# Exploring an antibody's interface with a Lacal_2735 family protein

The target, a bacterial Lacal_2735 family protein: MFGWLRRNPKKKLELQYAQKLEAARDAQRNGDIQSFATLTSEAEEILKELDRLAEAAQDDCGQA

The starting antibody Fv: VH: QITLKESGPTLVKPTQTLTLTCSFSGFSLSDRGGTVGWIRQPPGKALEWLALIGSNDGKIHTTSLKTRLTISKDTSKNQVVLTMTNMDPVDTATYYCARIGVSYPSLFEYVDIWGQGTTVTVSS VL: ELVLTQPPSVSAAPGQKVTISCSGSSSFWRRTAVSWYQQLPGTAPKLLIYDNNKRPSGIPDRFSGSKSGTSATLGITGLQTGDEADYYCGTGEHSSNGLVFGGGTELTVL

Predicted starting complex, target first:
């Protein structure tokens, strides 16, 4: 039930990251450095959020 | 053979504007993913990235210096120009232009080919 | 912001192996792709390794790169006196929309 209310936030973020990376690759190949910079920055924020989720899960496990 | 060469003044006074030109051959900014950047190295110190420019006139600048930097291009001449305002003695460095690559699939930038560098001294 | 740390100097004898480490100041560092540059005295840097472990054309295979989650390493085997140089690690840092470099390591071949 808890996972049902949240869905799988790690899987959602991983899908969003893959989509951003694909869009960033296309922008870079087209010479659109502005979109490339924006999309890679957004992808980095998703990776940071994935790291925060991993750290929170490890802390909970260590307390158990 | 890919080459890049920096040109411009080697001595400027504090508060003056520096203009450097990168002339390159063996590739074009209109090539797929074509990107040129500027990097500097103060004497005996680490490398510092300054700006990037791509084929679609898109450009980015390092945040700490973005109000002082302008980067532009002339694709037909294979040239990129860096302008830096309000020069200060701490800006004394060797300035490099470079072709910028991107790793695949992670898309992290790296310097593919370096120019030979030009040393700029900022002194009264 | 990401800071890359390298030892200030390393040394080894001709024919030996040396490694140069590079570590990042943030947990995001483990996800980046590292590049390595050689700067011979009085010259511009040259790309040795990109994307953690790939060599561009013309770089001999005695130069190698690796990256584990917390550390990147440049390995040089069969050391030659011509390998005396400064070595820099670097990566793209997307939050700053550019590149960041380590402070450099001076290699002496004794």
């Amino acid at each position: 039930m808890f996972g049902w209310l949240r869905r799988n936030p790690k899987k959602k973020l991983e899908l969003q990251y893959a989509q951003k990376l694909e869009a960033a690759r296309d922008a870079q190949r087209n010479g659109d450095i502005q979109s490339f910079a924006t999309l890679t920055s957004e992808a980095e924020e998703i990776l940071k959020e994935l790291d925060r989720l991993a750290e929170a899960a490890q802390d909970d496990c260590g307390q158990a | 053979q890919i080459t890049l060469k920096e040109s411009g003044p080697t001595l400027v006074k504090p508060t003056q504007t520096l203009t450097l030109t990168c002339s390159f051959s063996g590739f074009s900014l209109s090539d797929r993913g074509g990107t040129v950047g500027w990097i500097r190295q103060p004497p005996g110190k680490a490398l510092e990235w300054l700006a990037l420019i791509g084929s679609n006139d898109g450009k980015i600048h390092t945040t700490s210096l973005k109000t002082r930097l302008t980067i532009s291009k002339d694709t037909s001449k294979n040239q990129v120009v860096l302008t830096m305002t309000n020069m200060d003695p701490v800006d004394t460095a060797t300035y490099y232009c470079a072709r910028i690559g991107v790793s695949y699939p992670s898309l992290f930038e790296y310097v593919d080919i370096w120019g030979q560098g030009t040393t700029v001294t900022v002194s009264s | 912001e990401l800071v890359l740390t390298q030892p200030p100097s390393v040394s080894a004898a001709p024919g030996q192996k040396v490694t140069i480490s590079c570590s990042g100041s943030s947990s995001f560092w483990r996800r980046t792709a590292v590049s390595w540059y050689q700067q011979l005295p009085g010259t511009a840097p040259k790309l040795l390794i990109y994307d953690n472990n790939k060599r561009p054309s013309g770089i001999p295979d005695r130069f190698s790169g690796s990256k584990s989650g917390t550390s990147a390493t440049l390995g040089i085997t069969g050391l030659q006196t011509g390998d005396e140089a400064d070595y820099y690690c670097g990566t793209g840092e997307h939050s700053s929309n550019g590149l960041v470099f380590g402070g450099g390591t001076e290699l002496t071949v004794l």

The site was mostly helical. In the starting model, the heavy chain covered target L21, A24, R25, Q28 and F36 and hydrogen-bonded to the target backbone from R29 to G31. The light chain lay along target A37, T40, E44 and L47, with a salt bridge from light-chain R31 to target D51. Numbering is sequential along each chain.

None of these antibodies was made or tested; both structures and binding effects are predictions.

## The third loops of both chains

Round 1 combined L to E at heavy-chain position 107 with N to L at light-chain position 97. The variant showed sharply reduced predicted binding. Heavy-chain L107, in CDR-H3, had rested against target L21, A24, R25, F36 and T40, while light-chain N97, in CDR-L3, met target A37. The variant could not be placed reliably. Burying a charge in that largely nonpolar patch was a plausible cause, although the two mutations were not separated.

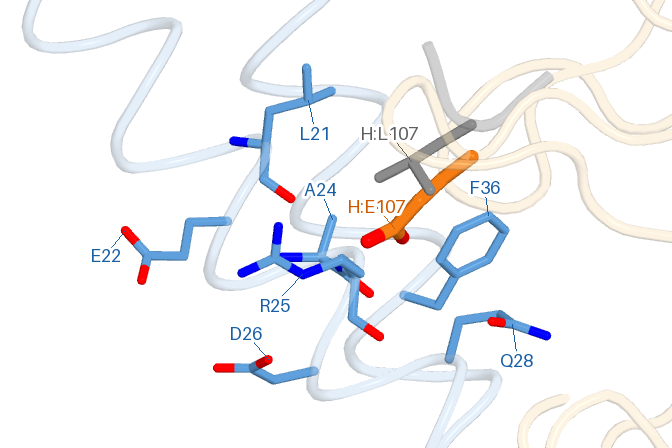
L to E at heavy-chain position 107, overlaid on the baseline pose near target L21, A24, R25 and F36, with the old side chain gray, the new one orange and target residues blue. These views use one predicted model apiece and draw its polar contacts as dashes; the text goes by what most predictions agree on, which may be fewer bonds.

Round 2 changed H to F at light-chain position 94 and N to G at light-chain position 97. Predicted binding moved steeply downward. H94 had leaned on target T40 and E44, so both mutations altered how CDR-L3 met the same helix. No dependable model emerged to show which mattered.

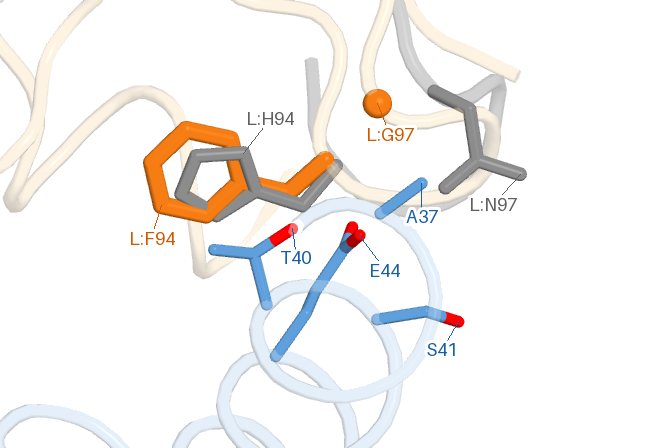
H to F at light-chain position 94 and N to G at 97, beside target A37, T40, S41 and E44.

Round 3 tried H to N at light-chain position 94, after which the antibody was expected to bind far less tightly. Asparagine is polar but smaller than histidine, and may have failed to replace the ring against target T40 and E44. Its own placement was uncertain.

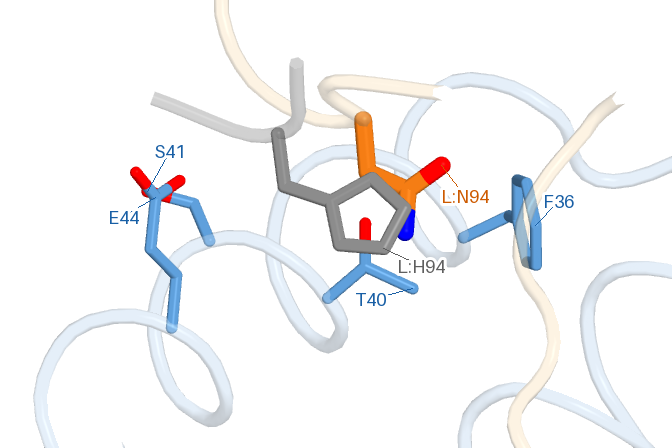
H to N at light-chain position 94, with target F36, T40, S41 and E44.

In round 4, P to L at heavy-chain position 105 appeared to impair modelled binding severely. The proline had only grazed target L21, and the variant had no trustworthy pose, so contacts did not explain the loss. Proline restricts the backbone and may have held CDR-H3 in shape.

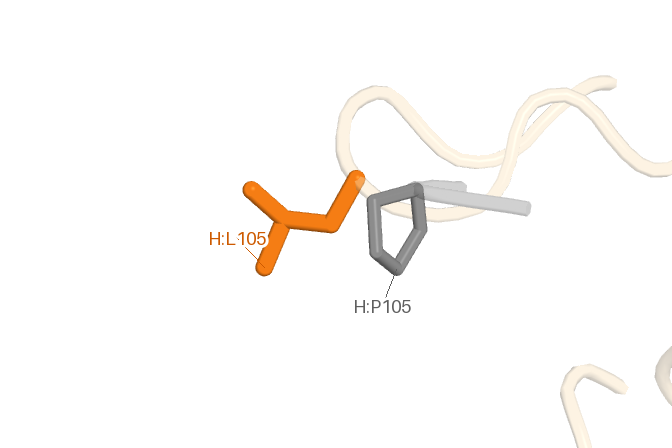
P to L at heavy-chain position 105, with no target residue near enough to draw.

Round 5 modelled H to F at light-chain position 94 alone, and it appeared to weaken binding greatly. No convincing complex emerged, so this mutation could have accounted for round 2 by itself. A ring without polar atoms seemed a poor substitute beside target T40 and E44. The starting design remained the baseline.

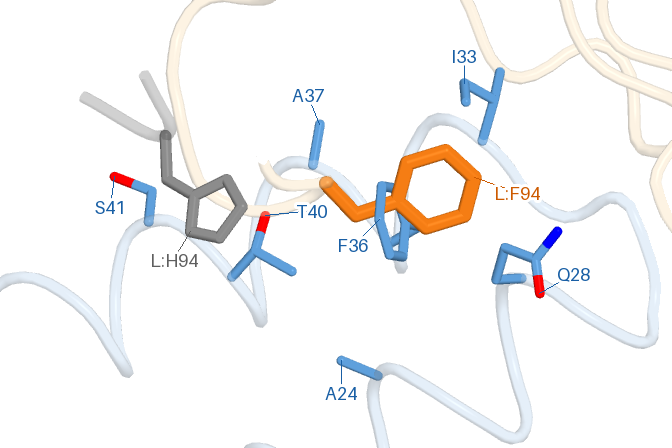
H to F at light-chain position 94, overlaid on the baseline pose near target F36, A37, T40 and S41.

Round 6 introduced E to Y at heavy-chain position 109, and the variant was predicted to bind more strongly. Both side chains sat against target F36, but an aromatic ring probably suited that phenyl group better than a carboxylate did. Elsewhere, heavy-chain K59 gained a backbone hydrogen bond to target Q34. Y109 joined the baseline.

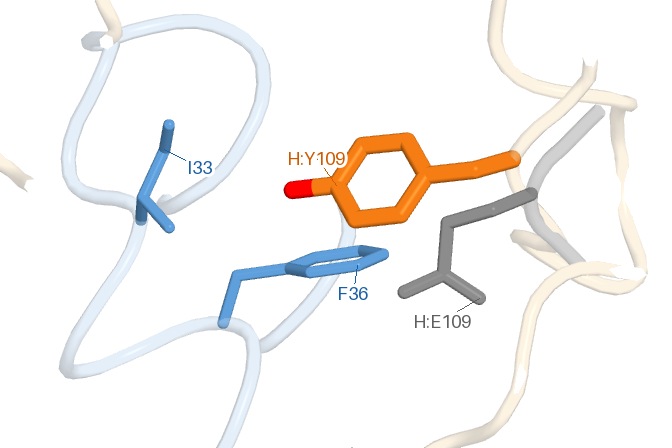
E to Y at heavy-chain position 109, with target I33 and F36.

The round 7 variant, H to Y at light-chain position 94, showed reduced predicted binding. In this baseline the histidine touched target T40, whereas tyrosine reached both T40 and E44, so the contacts alone did not explain the decline. With asparagine, phenylalanine and tyrosine all falling short, histidine's particular mix of size and polarity seemed to matter. H94 stayed.

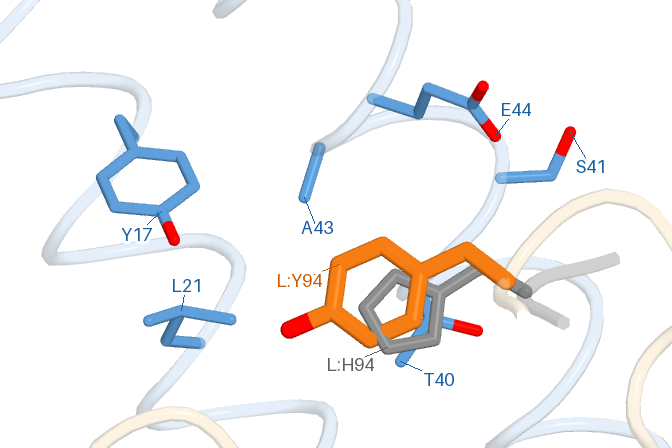
H to Y at light-chain position 94, near target T40, S41, A43 and E44.

## CDR-H1 and CDR-L1 at the edges of the site

Round 8 changed R to Y at heavy-chain position 32, and predicted binding stayed about level. The arginine had lain against target R29, putting positive charges close together. Tyrosine kept the contact, removed the like-charge pairing and added a hydrogen bond to R29. That attractive chemistry brought no clear benefit, perhaps because water softens both effects, and R32 was retained.

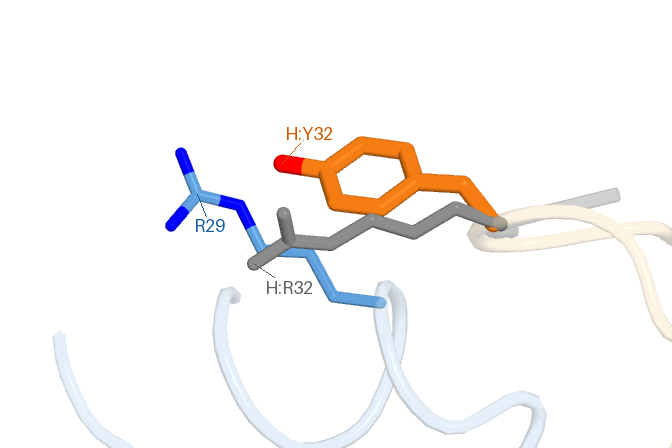
R to Y at heavy-chain position 32, beside target R29.

Following F to M at light-chain position 28 in round 9, the antibody was expected to bind more tightly. Phenylalanine had covered target E44 and L47; methionine kept both and also reached K48. Its flexible chain may have fitted better along the leucine and the hydrocarbon stems of the charged residues. M28 was carried forward alongside heavy-chain Y109.

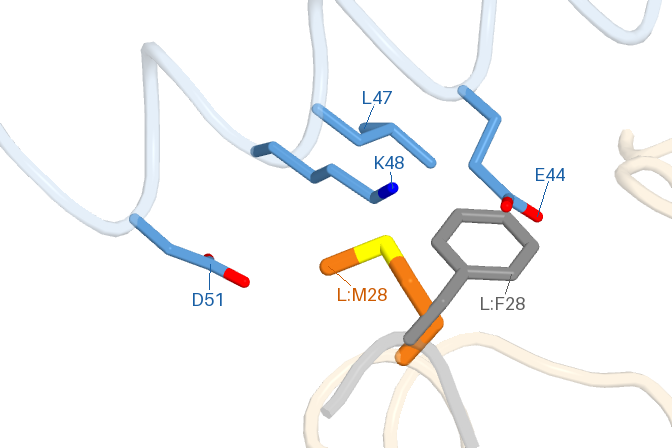
F to M at light-chain position 28, with target E44, L47, K48 and D51.

## Glycines beside the target's loop

In round 10, G to I at heavy-chain position 54 appeared to damage computed binding badly. This CDR-H2 glycine had just brushed target G31 and I33. The variant gave no reliable pose, but a branched side chain might have crowded the target's loop or distorted CDR-H2.

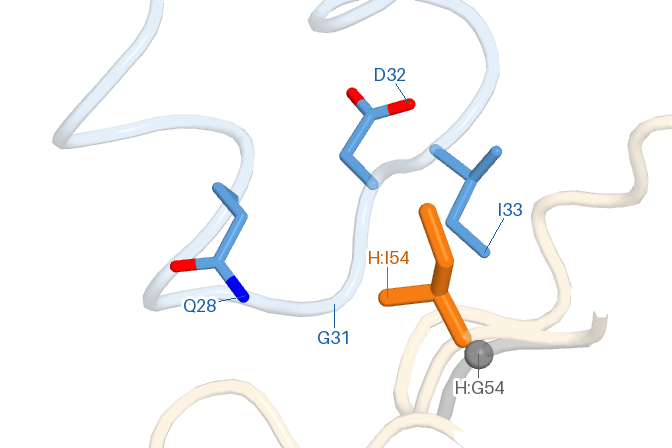
G to I at heavy-chain position 54, overlaid on the baseline pose near target Q28, G31, D32 and I33.

Round 11 modelled G to R at heavy-chain position 33, which appeared to impair binding heavily. The backbone of this CDR-H1 glycine had hydrogen-bonded to target Q28 and R29. Arginine could not be positioned with confidence; it probably obstructed that close approach while adding positive charge near target R29. Both glycines stayed.

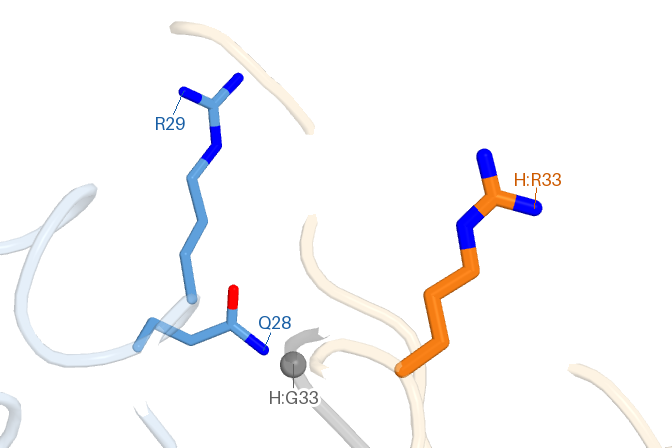
G to R at heavy-chain position 33, overlaid on the baseline pose beside target Q28 and R29.

## The helical faces and the turn between them

The round 12 variant, L to P at heavy-chain position 107, showed much weaker predicted binding and was dropped. Leucine had nestled against target L21, A24, R25 and F36. Proline offers less reach and could have bent CDR-H3, though no firm structure was available to confirm this.

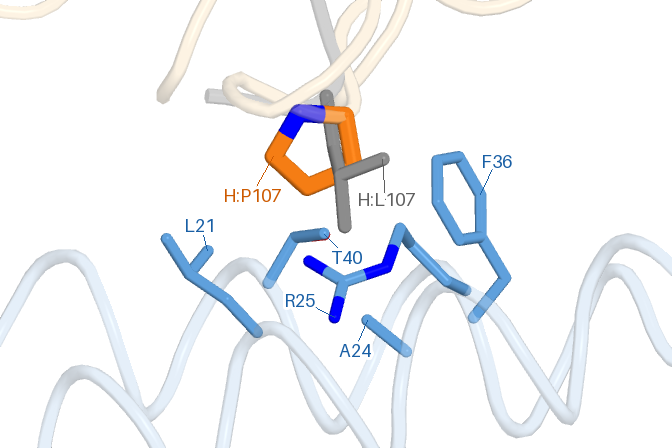
L to P at heavy-chain position 107, with target L21, A24, R25, F36 and T40.

Round 13 paired G to T at heavy-chain position 101 with N to G at light-chain position 97. Predicted binding moved upward. Heavy-chain G101 had made no consistent contact, and threonine only skimmed target Q28. Light-chain N97 had rested on target A37 and hydrogen-bonded to its backbone and to target S41, whereas glycine kept just a faint touch on A37.

Meanwhile, heavy-chain S55 gained a hydrogen bond to the backbone of target N30, and heavy-chain V102 regained contact with target F36. The antibody may have settled differently, repaying the lost bonds elsewhere. Neither mutation could be credited alone, and both entered the baseline.

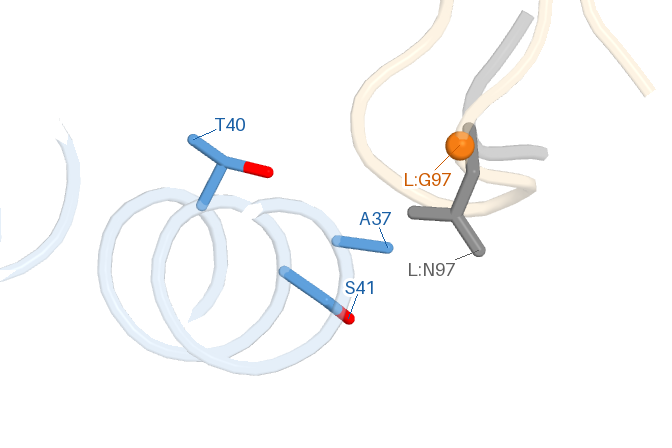
N to G at light-chain position 97, with target A37, T40 and S41.

Round 14 combined T to R at heavy-chain position 35 with G to S at heavy-chain position 54, and the antibody was expected to bind far less tightly. Both original residues had lightly touched target I33, with G54 also grazing target G31. Crowding near this turn was plausible, but the variant's placement was unresolved and either mutation could have been responsible.

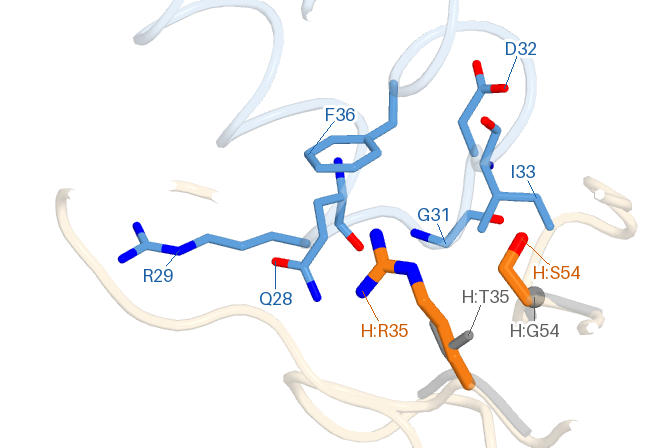
T to R at heavy-chain position 35 and G to S at 54, overlaid on the baseline pose near target G31, D32 and I33.

In round 15, L to D at heavy-chain position 107 appeared to cut predicted binding drastically, leaving no credible pose. Leucine had contacted target A24, R25 and F36. An acid might seem a natural partner for R25, but the result suggested that this patch needed nonpolar bulk more than an opposite charge.

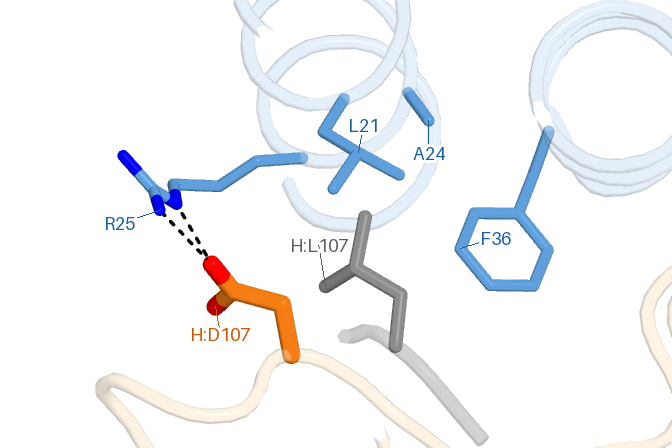
L to D at heavy-chain position 107, with target L21, A24, R25 and F36.

Round 16 modelled G to Y at heavy-chain position 54, and binding appeared to suffer greatly. Where glycine had sat lightly against target G31 and I33, tyrosine yielded no dependable arrangement. As with isoleucine and the serine-containing pair, a lack of room or a need for glycine's backbone freedom could explain the loss.

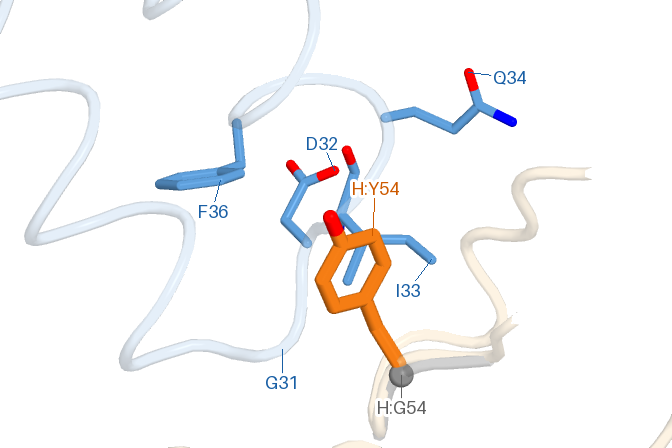
G to Y at heavy-chain position 54, overlaid on the baseline pose near target G31, D32, I33 and Q34.

Round 17 changed Y to E at heavy-chain position 104 and L to G at heavy-chain position 107. The variant was predicted to bind much less strongly. Y104 had lain against target R25 and hydrogen-bonded to target Q28, while L107 covered target A24, R25 and F36. The pair probably stripped away much of CDR-H3's contact surface, but no reliable complex emerged and their shares of the loss were unknown. The baseline was kept.

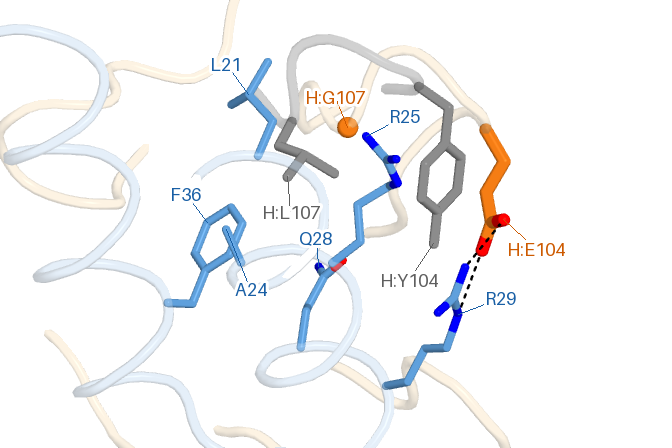
Y to E at heavy-chain position 104 and L to G at 107, near target A24, R25, Q28 and F36.

## What this target wants from a binder

The best design came from round 13 and carried heavy-chain T101 and Y109 with light-chain M28 and G97. Its predicted binding was far better than that of the starting antibody, and its interface was modelled with moderate confidence.

Its sequence: VH: QITLKESGPTLVKPTQTLTLTCSFSGFSLSDRGGTVGWIRQPPGKALEWLALIGSNDGKIHTTSLKTRLTISKDTSKNQVVLTMTNMDPVDTATYYCARITVSYPSLFYYVDIWGQGTTVTVSS VL: ELVLTQPPSVSAAPGQKVTISCSGSSSMWRRTAVSWYQQLPGTAPKLLIYDNNKRPSGIPDRFSGSKSGTSATLGITGLQTGDEADYYCGTGEHSSGGLVFGGGTELTVL

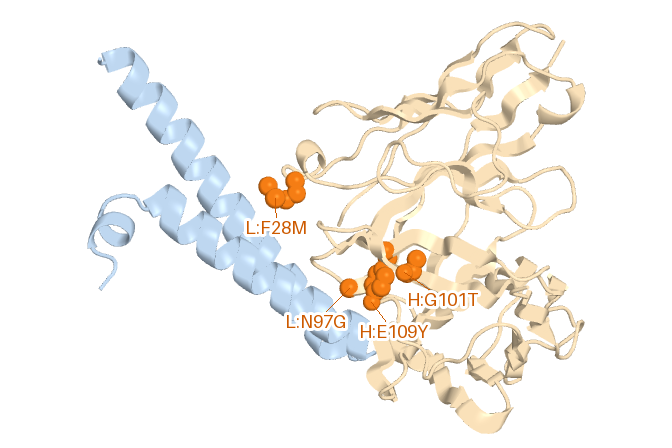
The whole final complex, with the target pale blue, the antibody pale orange and side chains that differ from the start as orange spheres.

The predictions favored a nonpolar CDR-H3 surface over target A24, R25 and F36, built from heavy-chain V102, L107 and an aromatic Y109, with Y104 alongside target R25 and Q28. Near the target's turn, they favored glycines at heavy-chain positions 33 and 54, amid hydrogen bonds to the target backbone.

On the light chain, they favored histidine at position 94 against target T40 and E44, and flexible methionine at position 28 along target E44, L47 and K48. The salt bridge from light-chain R31 to target D51 remained but was never probed. Light-chain G97 and heavy-chain T101 were supported only as a pair.

The predictions argued against acids or proline at heavy-chain position 107, bulk at heavy-chain positions 33 and 54, and leucine in place of heavy-chain P105. Residues with little direct contact could be costly to replace, and an extra contact did not guarantee better predicted binding.